Target: Type II toxin-antitoxin system RelE/ParE family toxin, from Rhodospirillales
Target sequence: MRITFSPAAQTDLEEIGDAIASDNPSRAISFIQEIRQHCDAIVTAPRAAPERNDLAPGLRMLVHGNYLIFYRILDREIRIERVLHGARNILALLG
Starting antibody Fv, VH and VL, each numbered sequentially from its first residue: VH: EVQLVESGGGLVQPGGSLRLSCAASGFTLSDYYMHWVRQAPGKGLEWVAKILASAGRTYYADSVKGRFTISADTSKNTAYLQMNSLRAEDTAVYYCSREDPKFFSFYLDYWGQGTLVTVSS VL: DIQMTQSPSSLSASVGDRVTITCRASQDIYDNLAWYQQKPGKAPKLLIYSADRLASGVPSRFSGSRSGTDFTLTISSLQPEDFATYYCQQSSFFGPWTFGQGTKVEIK

The two are predicted to dock like this:
Amino acid sequence: MRITFSPAAQTDLEEIGDAIASDNPSRAISFIQEIRQHCDAIVTAPRAAPERNDLAPGLRMLVHGNYLIFYRILDREIRIERVLHGARNILALLG
Amino acid sequence: EVQLVESGGGLVQPGGSLRLSCAASGFTLSDYYMHWVRQAPGKGLEWVAKILASAGRTYYADSVKGRFTISADTSKNTAYLQMNSLRAEDTAVYYCSREDPKFFSFYLDYWGQGTLVTVSS
Amino acid sequence: DIQMTQSPSSLSASVGDRVTITCRASQDIYDNLAWYQQKPGKAPKLLIYSADRLASGVPSRFSGSRSGTDFTLTISSLQPEDFATYYCQQSSFFGPWTFGQGTKVEIK
């Protein structure tokens, strides 16, 4: 079981990281590491996080500080679908 | 099978220009970061630039900013390095290489064989 | 920029020796370090990624470790095909990537 990031999640992280790096490059690096470590922990209990079928079928959600990590469990991978700031209009962004 | 083939190296005078190509096969180039890494004769490796074509994101080493431009043509599955205002210190073998961004692990898994650029009077 | 200080610059060793090469990062890079092997006239080849993870097809005599900002590549029993130059590489999604200066491993 491997962790992967969808194209949308890659873009989410790039945008968040670039915004942080403009003021604090070291913090941008540590933020990406925190996200990777939090996501790696999913492998030990993939079904522990709450389902958010109200947003999309099969979607699960984790909280990471002010951010929400959305993922799906697939055949041989756990795919991170989005990483979004919790203040954003989540329903509109997940569509 | 993943393959990267560089071309376009050669002899050029200081102040001149040269365009390198990196033809990719076995994967869709626009979904990956494509990198250029150079190695001066008898010296170590120096990172030059990277591009993620699907996102239009580019990054450059300070030593080449303003002189080199990395680009991609997704219809040809090819990355390019446009090198302008060349200097003697740009003499190197230029490798293209690939980074899979979906793992966020930041390493170069495949490399081409390189193309030699010589900047000399 | 993050600097990588690699040592030694060269070493001589015999087949069967345990070889250790080190890199130090100028600031915390977590596990974002890779090791590459390069033979003369050839492109580099990935050995280790994420500080301690072995790349596909790489012999188990190669291993990587991390202690803070200090990183180590170990070859547990040097083989004839291991005489090469080794580079560490830090990666940063948001800044320039940098390589160590290289360590040439030669036959004694």
């Amino acid at each position: 079981m491997r962790i992967t990031f969808s194209p949308a999640a890659q873009t989410d992280l790039e945008e968040i990281g670039d915004a942080i790096a403009s003021d604090n490059p070291s913090r941008a690096i540590s933020f990406i590491q925190e996200i990777r470590q939090h996501c790696d922990a999913i492998v030990t209990a993939p079904r522990a996080a709450p389902e958010r079928n109200d947003l999309a079928p099969g979607l699960r959600m984790l909280v990471h500080g002010n951010y929400l990590i959305f993922y799906r469990i697939l055949d041989r991978e756990i795919r991170i679908e989005r990483v979004l700031h919790g203040a954003r209009n989540i329903l509109a962004l997940l569509g | 099978e993943v393959q990267l083939v560089e071309s376009g190296g050669g002899l050029v005078q200081p102040g001149g220009s040269l365009r390198l190509s990196c033809a990719a096969s076995g994967f869709t180039l626009s979904d990956y970061y494509m990198h250029w890494v150079r190695q001066a004769p008898g010296k170590g490796l120096e990172w030059v630039a990277k591009i993620l074509a699907s996102a239009g994101r580019t990054y450059y080493a300070d030593s080449v900013k303003g002189r080199f431009t990395i680009s991609a043509d997704t219809s040809k599955n090819t990355a390019y390095l446009q090198m302008n205002s060349l200097r003697a210190e740009d003499t190197a073998v230029y490798y293209c290489s690939r980074e899979d961004p979906k793992f966020f692990s930041f390493y170069l898994d495949y490399w081409g064989q390189g193309t030699l650029v010589t900047v000399s009077s | 920029d993050i600097q990588m200080t690699q040592s030694p610059s060269s070493l001589s060793a015999s087949v069967g020796d345990r070889v250790t090469i080190t890199c130090r990062a100028s600031q915390d890079i977590y596990d974002n370090l890779a090791w590459y092997q390069q033979k003369p006239g050839k492109a580099p080849k990935l050995l280790i990624y994420s500080a301690d993870r072995l790349a596909s097809g790489v012999p188990s005599r190669f291993s990587g470790s991390r202690s803070g900002t200090d990183f180590t590549l170990t070859i547990s029993s040097l083989q004839p095909e291991d005489f090469a130059t080794y580079y560490c590489q830090q990666s940063s999604f948001f800044g320039p990537w940098t390589f160590g200066q290289g360590t040439k491993v030669e036959i004694k």

Whether a design is called better or worse here rests on interface scores calculated from predicted structures; neither the structures nor the outcomes are measured.

## Design 1: VH R57K and VH F103I

The first design carries two VH mutations, R57K in CDR-H2 and F103I in CDR-H3, and it ranks lower than the baseline, which here is the starting antibody. In the baseline, VH R57 lies against target E14 and forms salt bridges with target E14 and D18. K57 still touches E14, but both salt bridges are gone. VH F103 covers target R2 and T4, whereas I103 makes only slight contact with R2 and I3. A likely reason is the loss of charge pairing together with a smaller hydrophobic side chain, though the two effects cannot be separated. The baseline is kept.

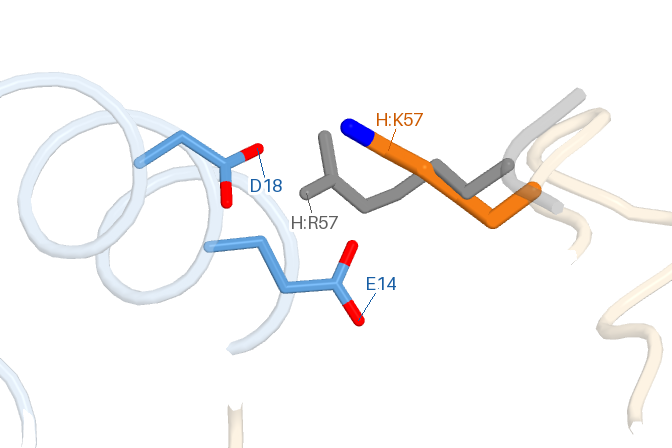
VH R57K, old side chain gray and new one orange, beside target E14 and D18 in blue. Only one of the repeated predictions is pictured each time, with dashes for its possible hydrogen bonds; the text counts only contacts that most of the models share.

## Design 2: VH K102I and VH S105R

Two CDR-H3 mutations come next, K102I and S105R, and together they are predicted to weaken binding. VH K102 rests on target T4 and shares a backbone-to-backbone hydrogen bond with target F5; I102 has neither, only a light touch on R2 and I3. VH S105 sits at the edge of target R36. R105 forms a salt bridge with target D40, yet it also places a second positive charge close to R36, which may offset that gain. VH P101 and F104 both lose their contact with target Q10. The pair is not carried forward.

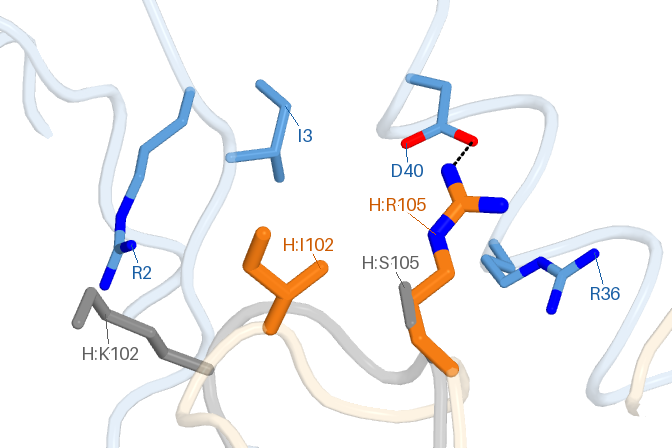
VH K102I and S105R near target R2, I3, R36 and D40, with the old binder laid onto the new pose.

## Design 3: VH A55M and VL Y30H

With VH A55M in CDR-H2 and VL Y30H in CDR-L1, predicted binding is essentially unchanged. VH A55 has no steady partner on the target, and M55 only brushes P7 and T11. VL Y30 lies across target I29, S30 and Q33; H30 keeps Q33, now with hydrogen bonds to Q33 and Q37, but leaves I29 and S30. One plausible reading is that the new polar contacts make up for the lost surface. The baseline stays as it is.

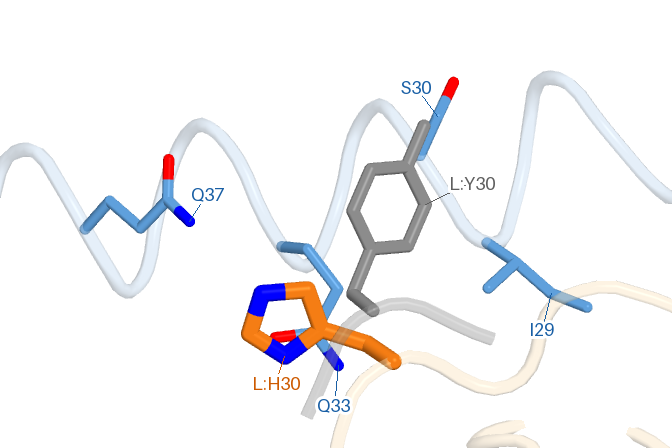
VL Y30H beside target I29, S30, Q33 and Q37.

## Design 4: VH L52W and VL Y30F

This design pairs VH L52W in CDR-H2 with VL Y30F in CDR-L1, and the calculation disfavors it. VH L52 has no steady target contact, while W52 reaches target P7 and Q10. VL F30 covers the same three target residues as Y30, namely I29, S30 and Q33. Elsewhere, VL F94 lets go of target I32. The added tryptophan contacts do not translate into a better rank, and the contacts do not show which mutation is responsible. The baseline remains in place.

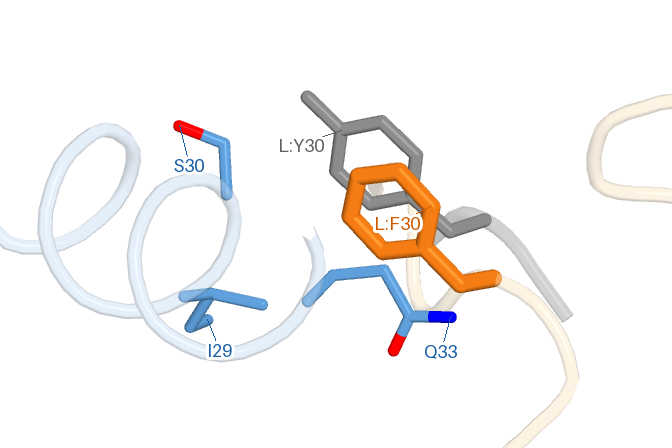
VL Y30F beside target I29, S30 and Q33.

## Design 5: VH K102S and VH F104Y

Two CDR-H3 mutations, K102S and F104Y, are predicted to weaken binding severely. In the baseline, VH K102 contacts target T4 and pairs backbone to backbone with F5. VH F104 is buried among target F5, Q10, L13, I32 and R36, and its backbone hydrogen-bonds to R36. The model does not place the mutated loop reliably, so its new contacts cannot be read. Tyrosine's added hydroxyl may be unwelcome in so nonpolar a setting, but K102S could equally be the cause. Neither mutation is kept.

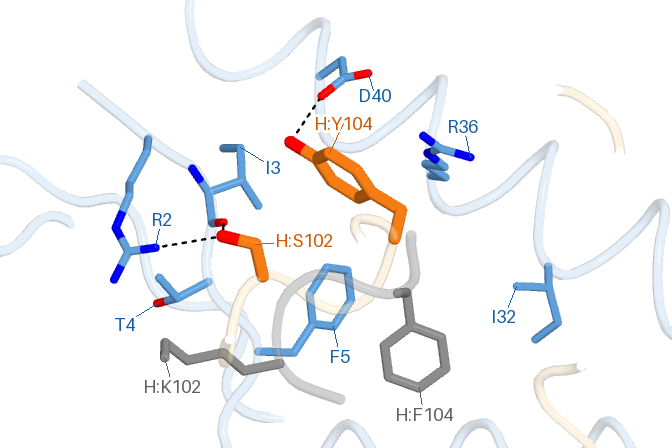
VH K102S and F104Y near target R2, I3, T4, F5, I32, R36 and D40.

## Design 6: VH K102F

VH K102F, tried alone, also ranks far lower than the baseline. The lysine it replaces contacts target T4 and shares the backbone hydrogen bond with target F5. Once more the predicted placement is too uncertain to say what F102 touches. Exchanging a charged, flexible side chain for a bulky aromatic one may disturb the loop, but the contacts do not settle the matter. K102 stays.

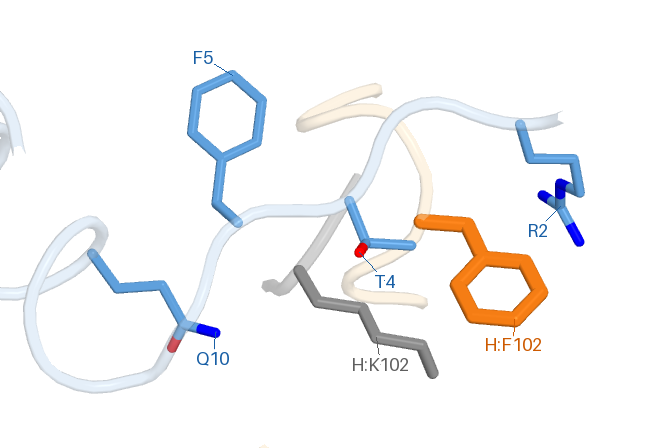
VH K102F near target R2, T4, F5 and Q10, with the variant laid onto the earlier design's pose.

## Design 7: VL N32F

A single CDR-L1 mutation, VL N32F, is predicted to strengthen binding, and it becomes part of the new baseline. VL N32 offers one hydrogen bond to target R36. F32 gives that up and instead lies against target I29, I32 and R36. The probable benefit is nonpolar: a large aromatic ring covers two isoleucines that the small polar asparagine leaves uncovered.

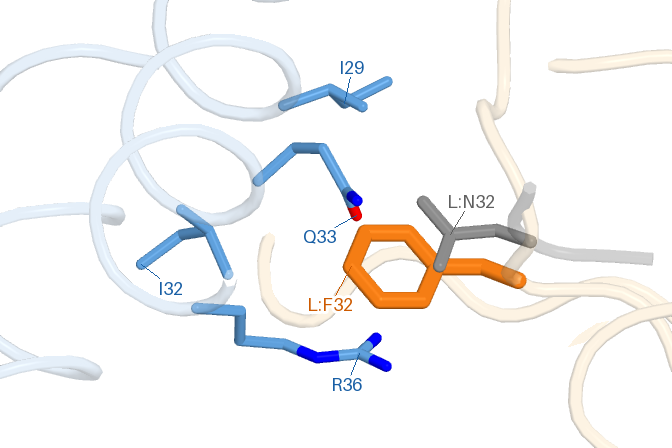
VL N32F beside target I29, I32, Q33 and R36.

## Design 8: VH P101E and VL Y30L

VH P101E in CDR-H3 and VL Y30L in CDR-L1 are added to the new baseline, and the design is predicted to bind far more weakly. VH P101 rests on target Q10, and VL Y30 spans target I29, S30 and Q33. Neither replacement has a dependable modelled position. Glutamate brings a negative charge to a region where the target already has acidic E14, which may count against it, but the losses from the two mutations cannot be told apart. Both are dropped.

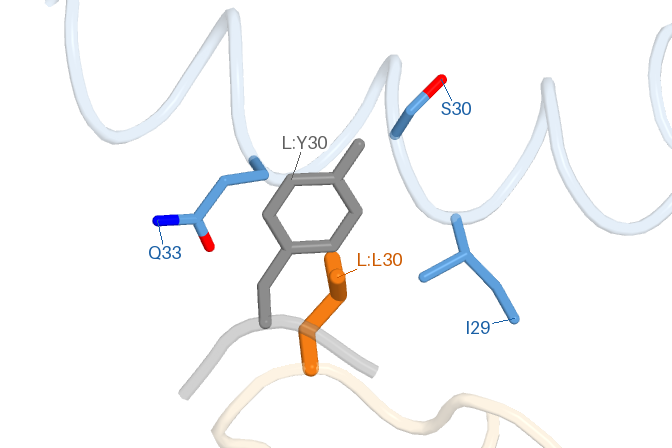
VL Y30L beside target I29, S30 and Q33.

## Design 9: VL F94L

VL F94L, a lone CDR-L3 mutation, leaves predicted binding about the same. In this baseline VL F94 sits against target A21, A28 and I29, and L94 touches the same three residues. Since both side chains are hydrophobic and the neighbors are small or aliphatic, an aromatic ring does not seem to be required. The baseline keeps F94.

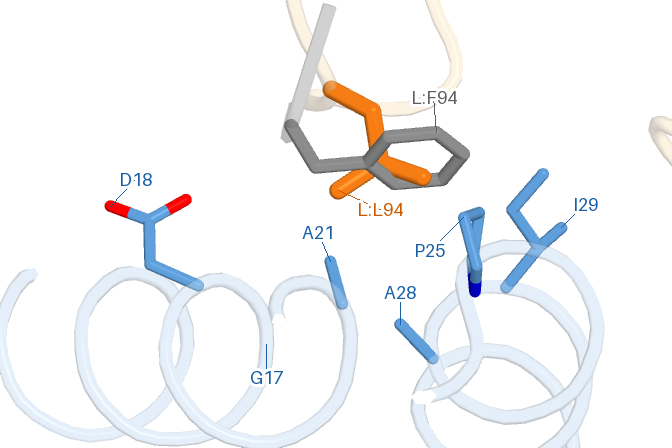
VL F94L near target G17, D18, A21, P25, A28 and I29.

## Design 10: VH F104L and VL F93I

VH F104L in CDR-H3 and VL F93I in CDR-L3 together rank higher than the baseline and are both carried forward. VH L104 keeps target F5 and L13, gives up its side-chain contacts with I32 and R36, and has a backbone hydrogen bond to R36. VL F93 touches target G17 and I32; I93 touches I29 and I32. In addition, VH Y59 gains a hydrogen bond to target D18, and VL F94 reaches E14. Compact aliphatic side chains may suit this greasy surface better than two phenylalanines, although the share of each mutation is unknown.

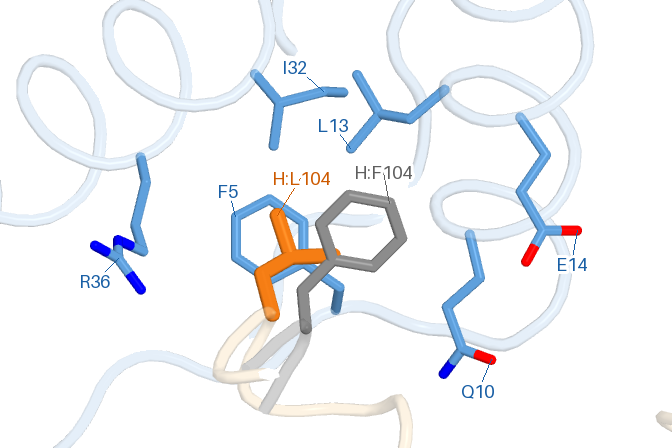
VH F104L near target F5, Q10, L13, E14, I32 and R36.

## Design 11: VL I93V

Trimming the new VL isoleucine with I93V makes no real difference to predicted binding. V93 rests on target I29 and I32, just as I93 does. The two side chains are alike in shape and polarity, which fits the result. I93 is retained.

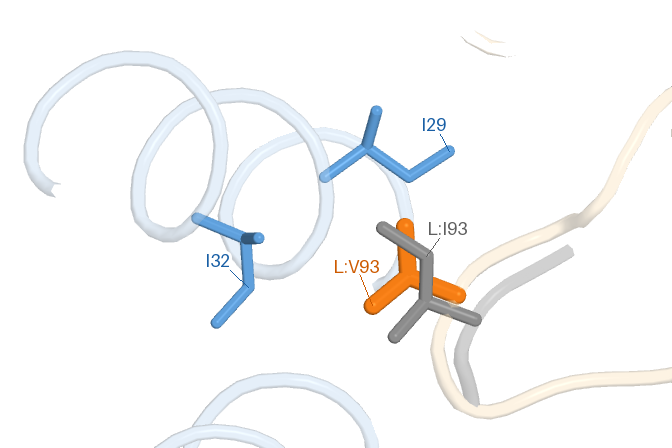
VL I93V beside target I29 and I32.

## Design 12: VL Y30G

VL Y30G, made alone, is predicted to bind more weakly. Y30 covers target I29, S30 and Q33, while G30 has no side chain and only grazes Q33. VH L104 picks up target I32, but VH Y59 loses its hydrogen bond to D18. Missing side-chain surface is the simplest explanation. Y30 stays.

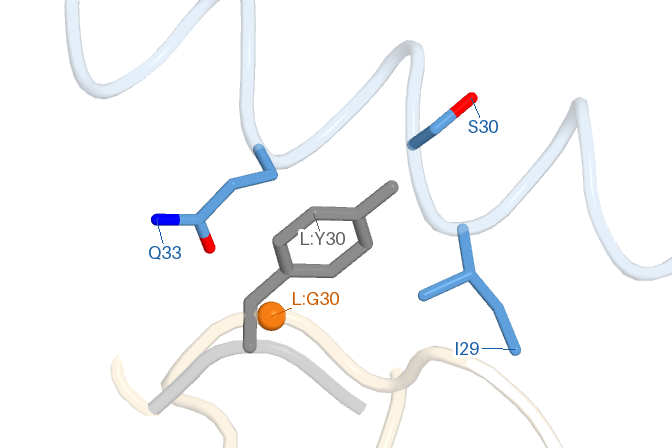
VL Y30G beside target I29, S30 and Q33.

## Design 13: VH L52R and VH S105E

VH L52R in CDR-H2 and VH S105E in CDR-H3 are favored by the calculation, and the pair enters the baseline. VH L52 only skims target Q10. R52 lies on Q10, hydrogen-bonds to Q10 and T11, and forms a salt bridge with E14. E105, like S105, stays at the margin of target R36. The visible gains are at R52, where positive charge meets an acidic residue, but E105 may also help by placing a negative charge near R36.

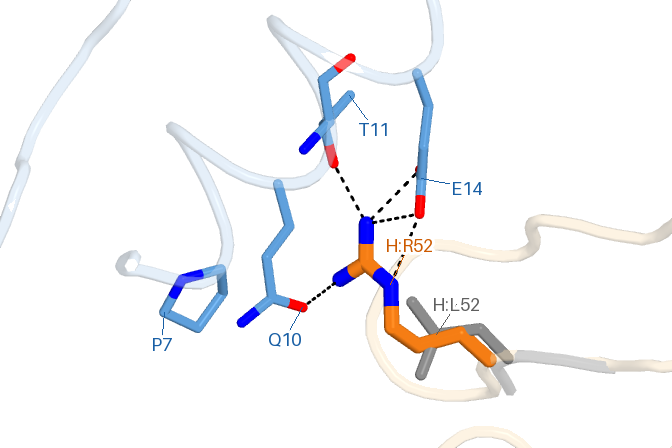
VH L52R near target P7, Q10, T11 and E14.

## Design 14: VL S91G and VL S92P

In CDR-L3, VL S91G and S92P together leave the ranking about level. Neither S91 nor G91 has a steady target contact, and both S92 and P92 merely skirt target I29. VL F94 gains G17 while VL I93 loses I29. Positions this marginal would be expected to matter little. The serines remain.

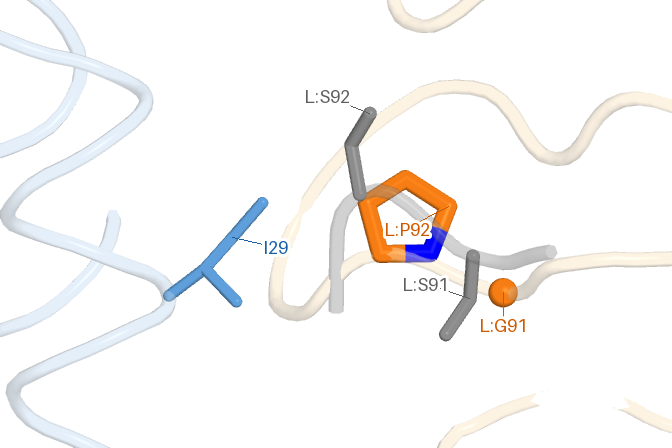
VL S91G and S92P near target I29.

## Design 15: VH L104G and VL I93F

VH L104G in CDR-H3 and VL I93F in CDR-L3 give a design that ranks far lower. G104 keeps the backbone hydrogen bond to target R36 but loses the side-chain contacts with F5 and L13. VL F93 moves to target L13, E14 and I32. VH F103 shifts onto F5, L13 and I32, while VH R52 and P101 both lose Q10. The emptied hydrophobic position is a likely contributor, since the surviving backbone bond does not rescue the design. The baseline is unchanged.

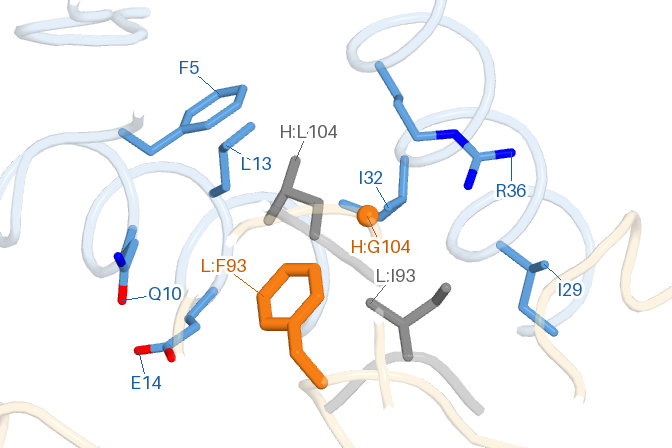
VH L104G and VL I93F near target F5, Q10, L13, E14, I29, I32 and R36.

## Design 16: VH R52S and VL F94S

With VH R52S in CDR-H2 and VL F94S in CDR-L3, predicted binding is neither clearly improved nor reduced. S52 keeps only a faint contact with target E14, losing the salt bridge and the hydrogen bonds to Q10 and T11. VL F94 covers target L13, E14 and I32; S94 instead hydrogen-bonds to D18 and to the backbone of G17 and D18. These new polar contacts may compensate for what is lost. The baseline stands.

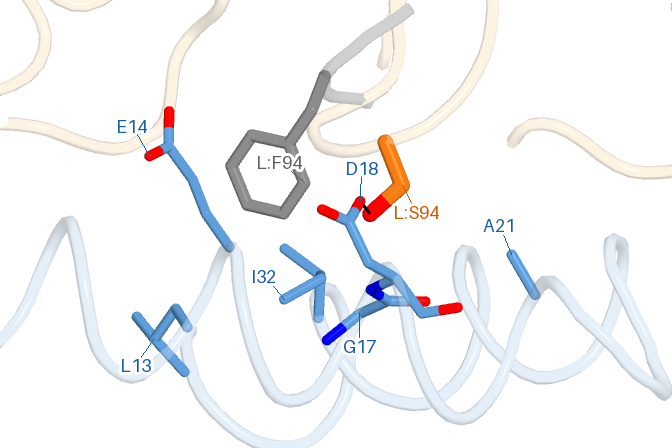
VL F94S near target L13, E14, G17, D18, A21 and I32.

## The best design

The best design overall is design 13, which carries VH L52R, F104L and S105E with VL N32F and F93I. It is predicted to bind far more tightly than the starting antibody.

Final VH and VL: VH: EVQLVESGGGLVQPGGSLRLSCAASGFTLSDYYMHWVRQAPGKGLEWVAKIRASAGRTYYADSVKGRFTISADTSKNTAYLQMNSLRAEDTAVYYCSREDPKFLEFYLDYWGQGTLVTVSS VL: DIQMTQSPSSLSASVGDRVTITCRASQDIYDFLAWYQQKPGKAPKLLIYSADRLASGVPSRFSGSRSGTDFTLTISSLQPEDFATYYCQQSSIFGPWTFGQGTKVEIK

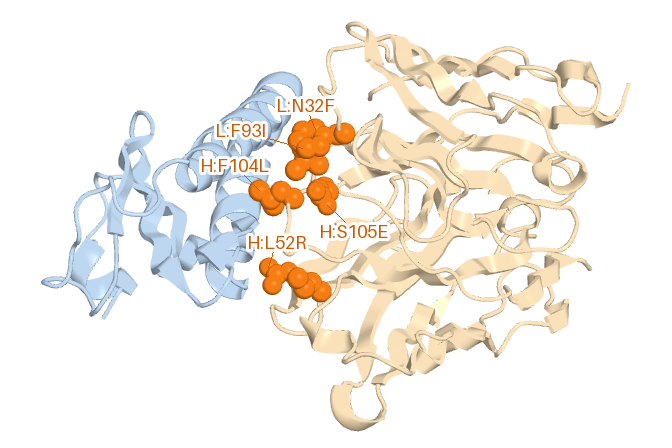
The whole final complex, target pale blue and binder pale orange, with the side chains that differ from the start as orange spheres.

## What this target wants from a binder

The predictions favor a binder that pairs a hydrophobic center with positive charge at one edge. The center is formed by target F5, L13, I29 and I32. VH 104 needs a nonpolar side chain there: leucine serves well, while glycine and tyrosine appear only in designs that fall far behind, each beside a second mutation. VL 32 favors phenylalanine over asparagine, a result seen in isolation. VL 93 accepts isoleucine or valine equally.

VL 30 is best left as tyrosine. Glycine alone is worse, and no other replacement tried there improves the ranking, though histidine, in a pair, holds level. VL 94 is tolerant: leucine matches phenylalanine, and serine does so alongside another mutation.

At the acidic edge, target E14 and D18 suit arginine at VH 57, although its replacement by lysine was tested only together with F103I. Arginine at VH 52 looks helpful but not proven essential, since R52S, paired with F94S, costs little.

In CDR-H3, VH K102 is best kept, as every substitution ranks lower, including phenylalanine on its own. Near target R36, glutamate at VH 105 belongs to a favored pair and arginine to a disfavored one, so adding positive charge there is better avoided. Glutamate at VH 101 is also a poor prospect, with the same doubt about its partner mutation.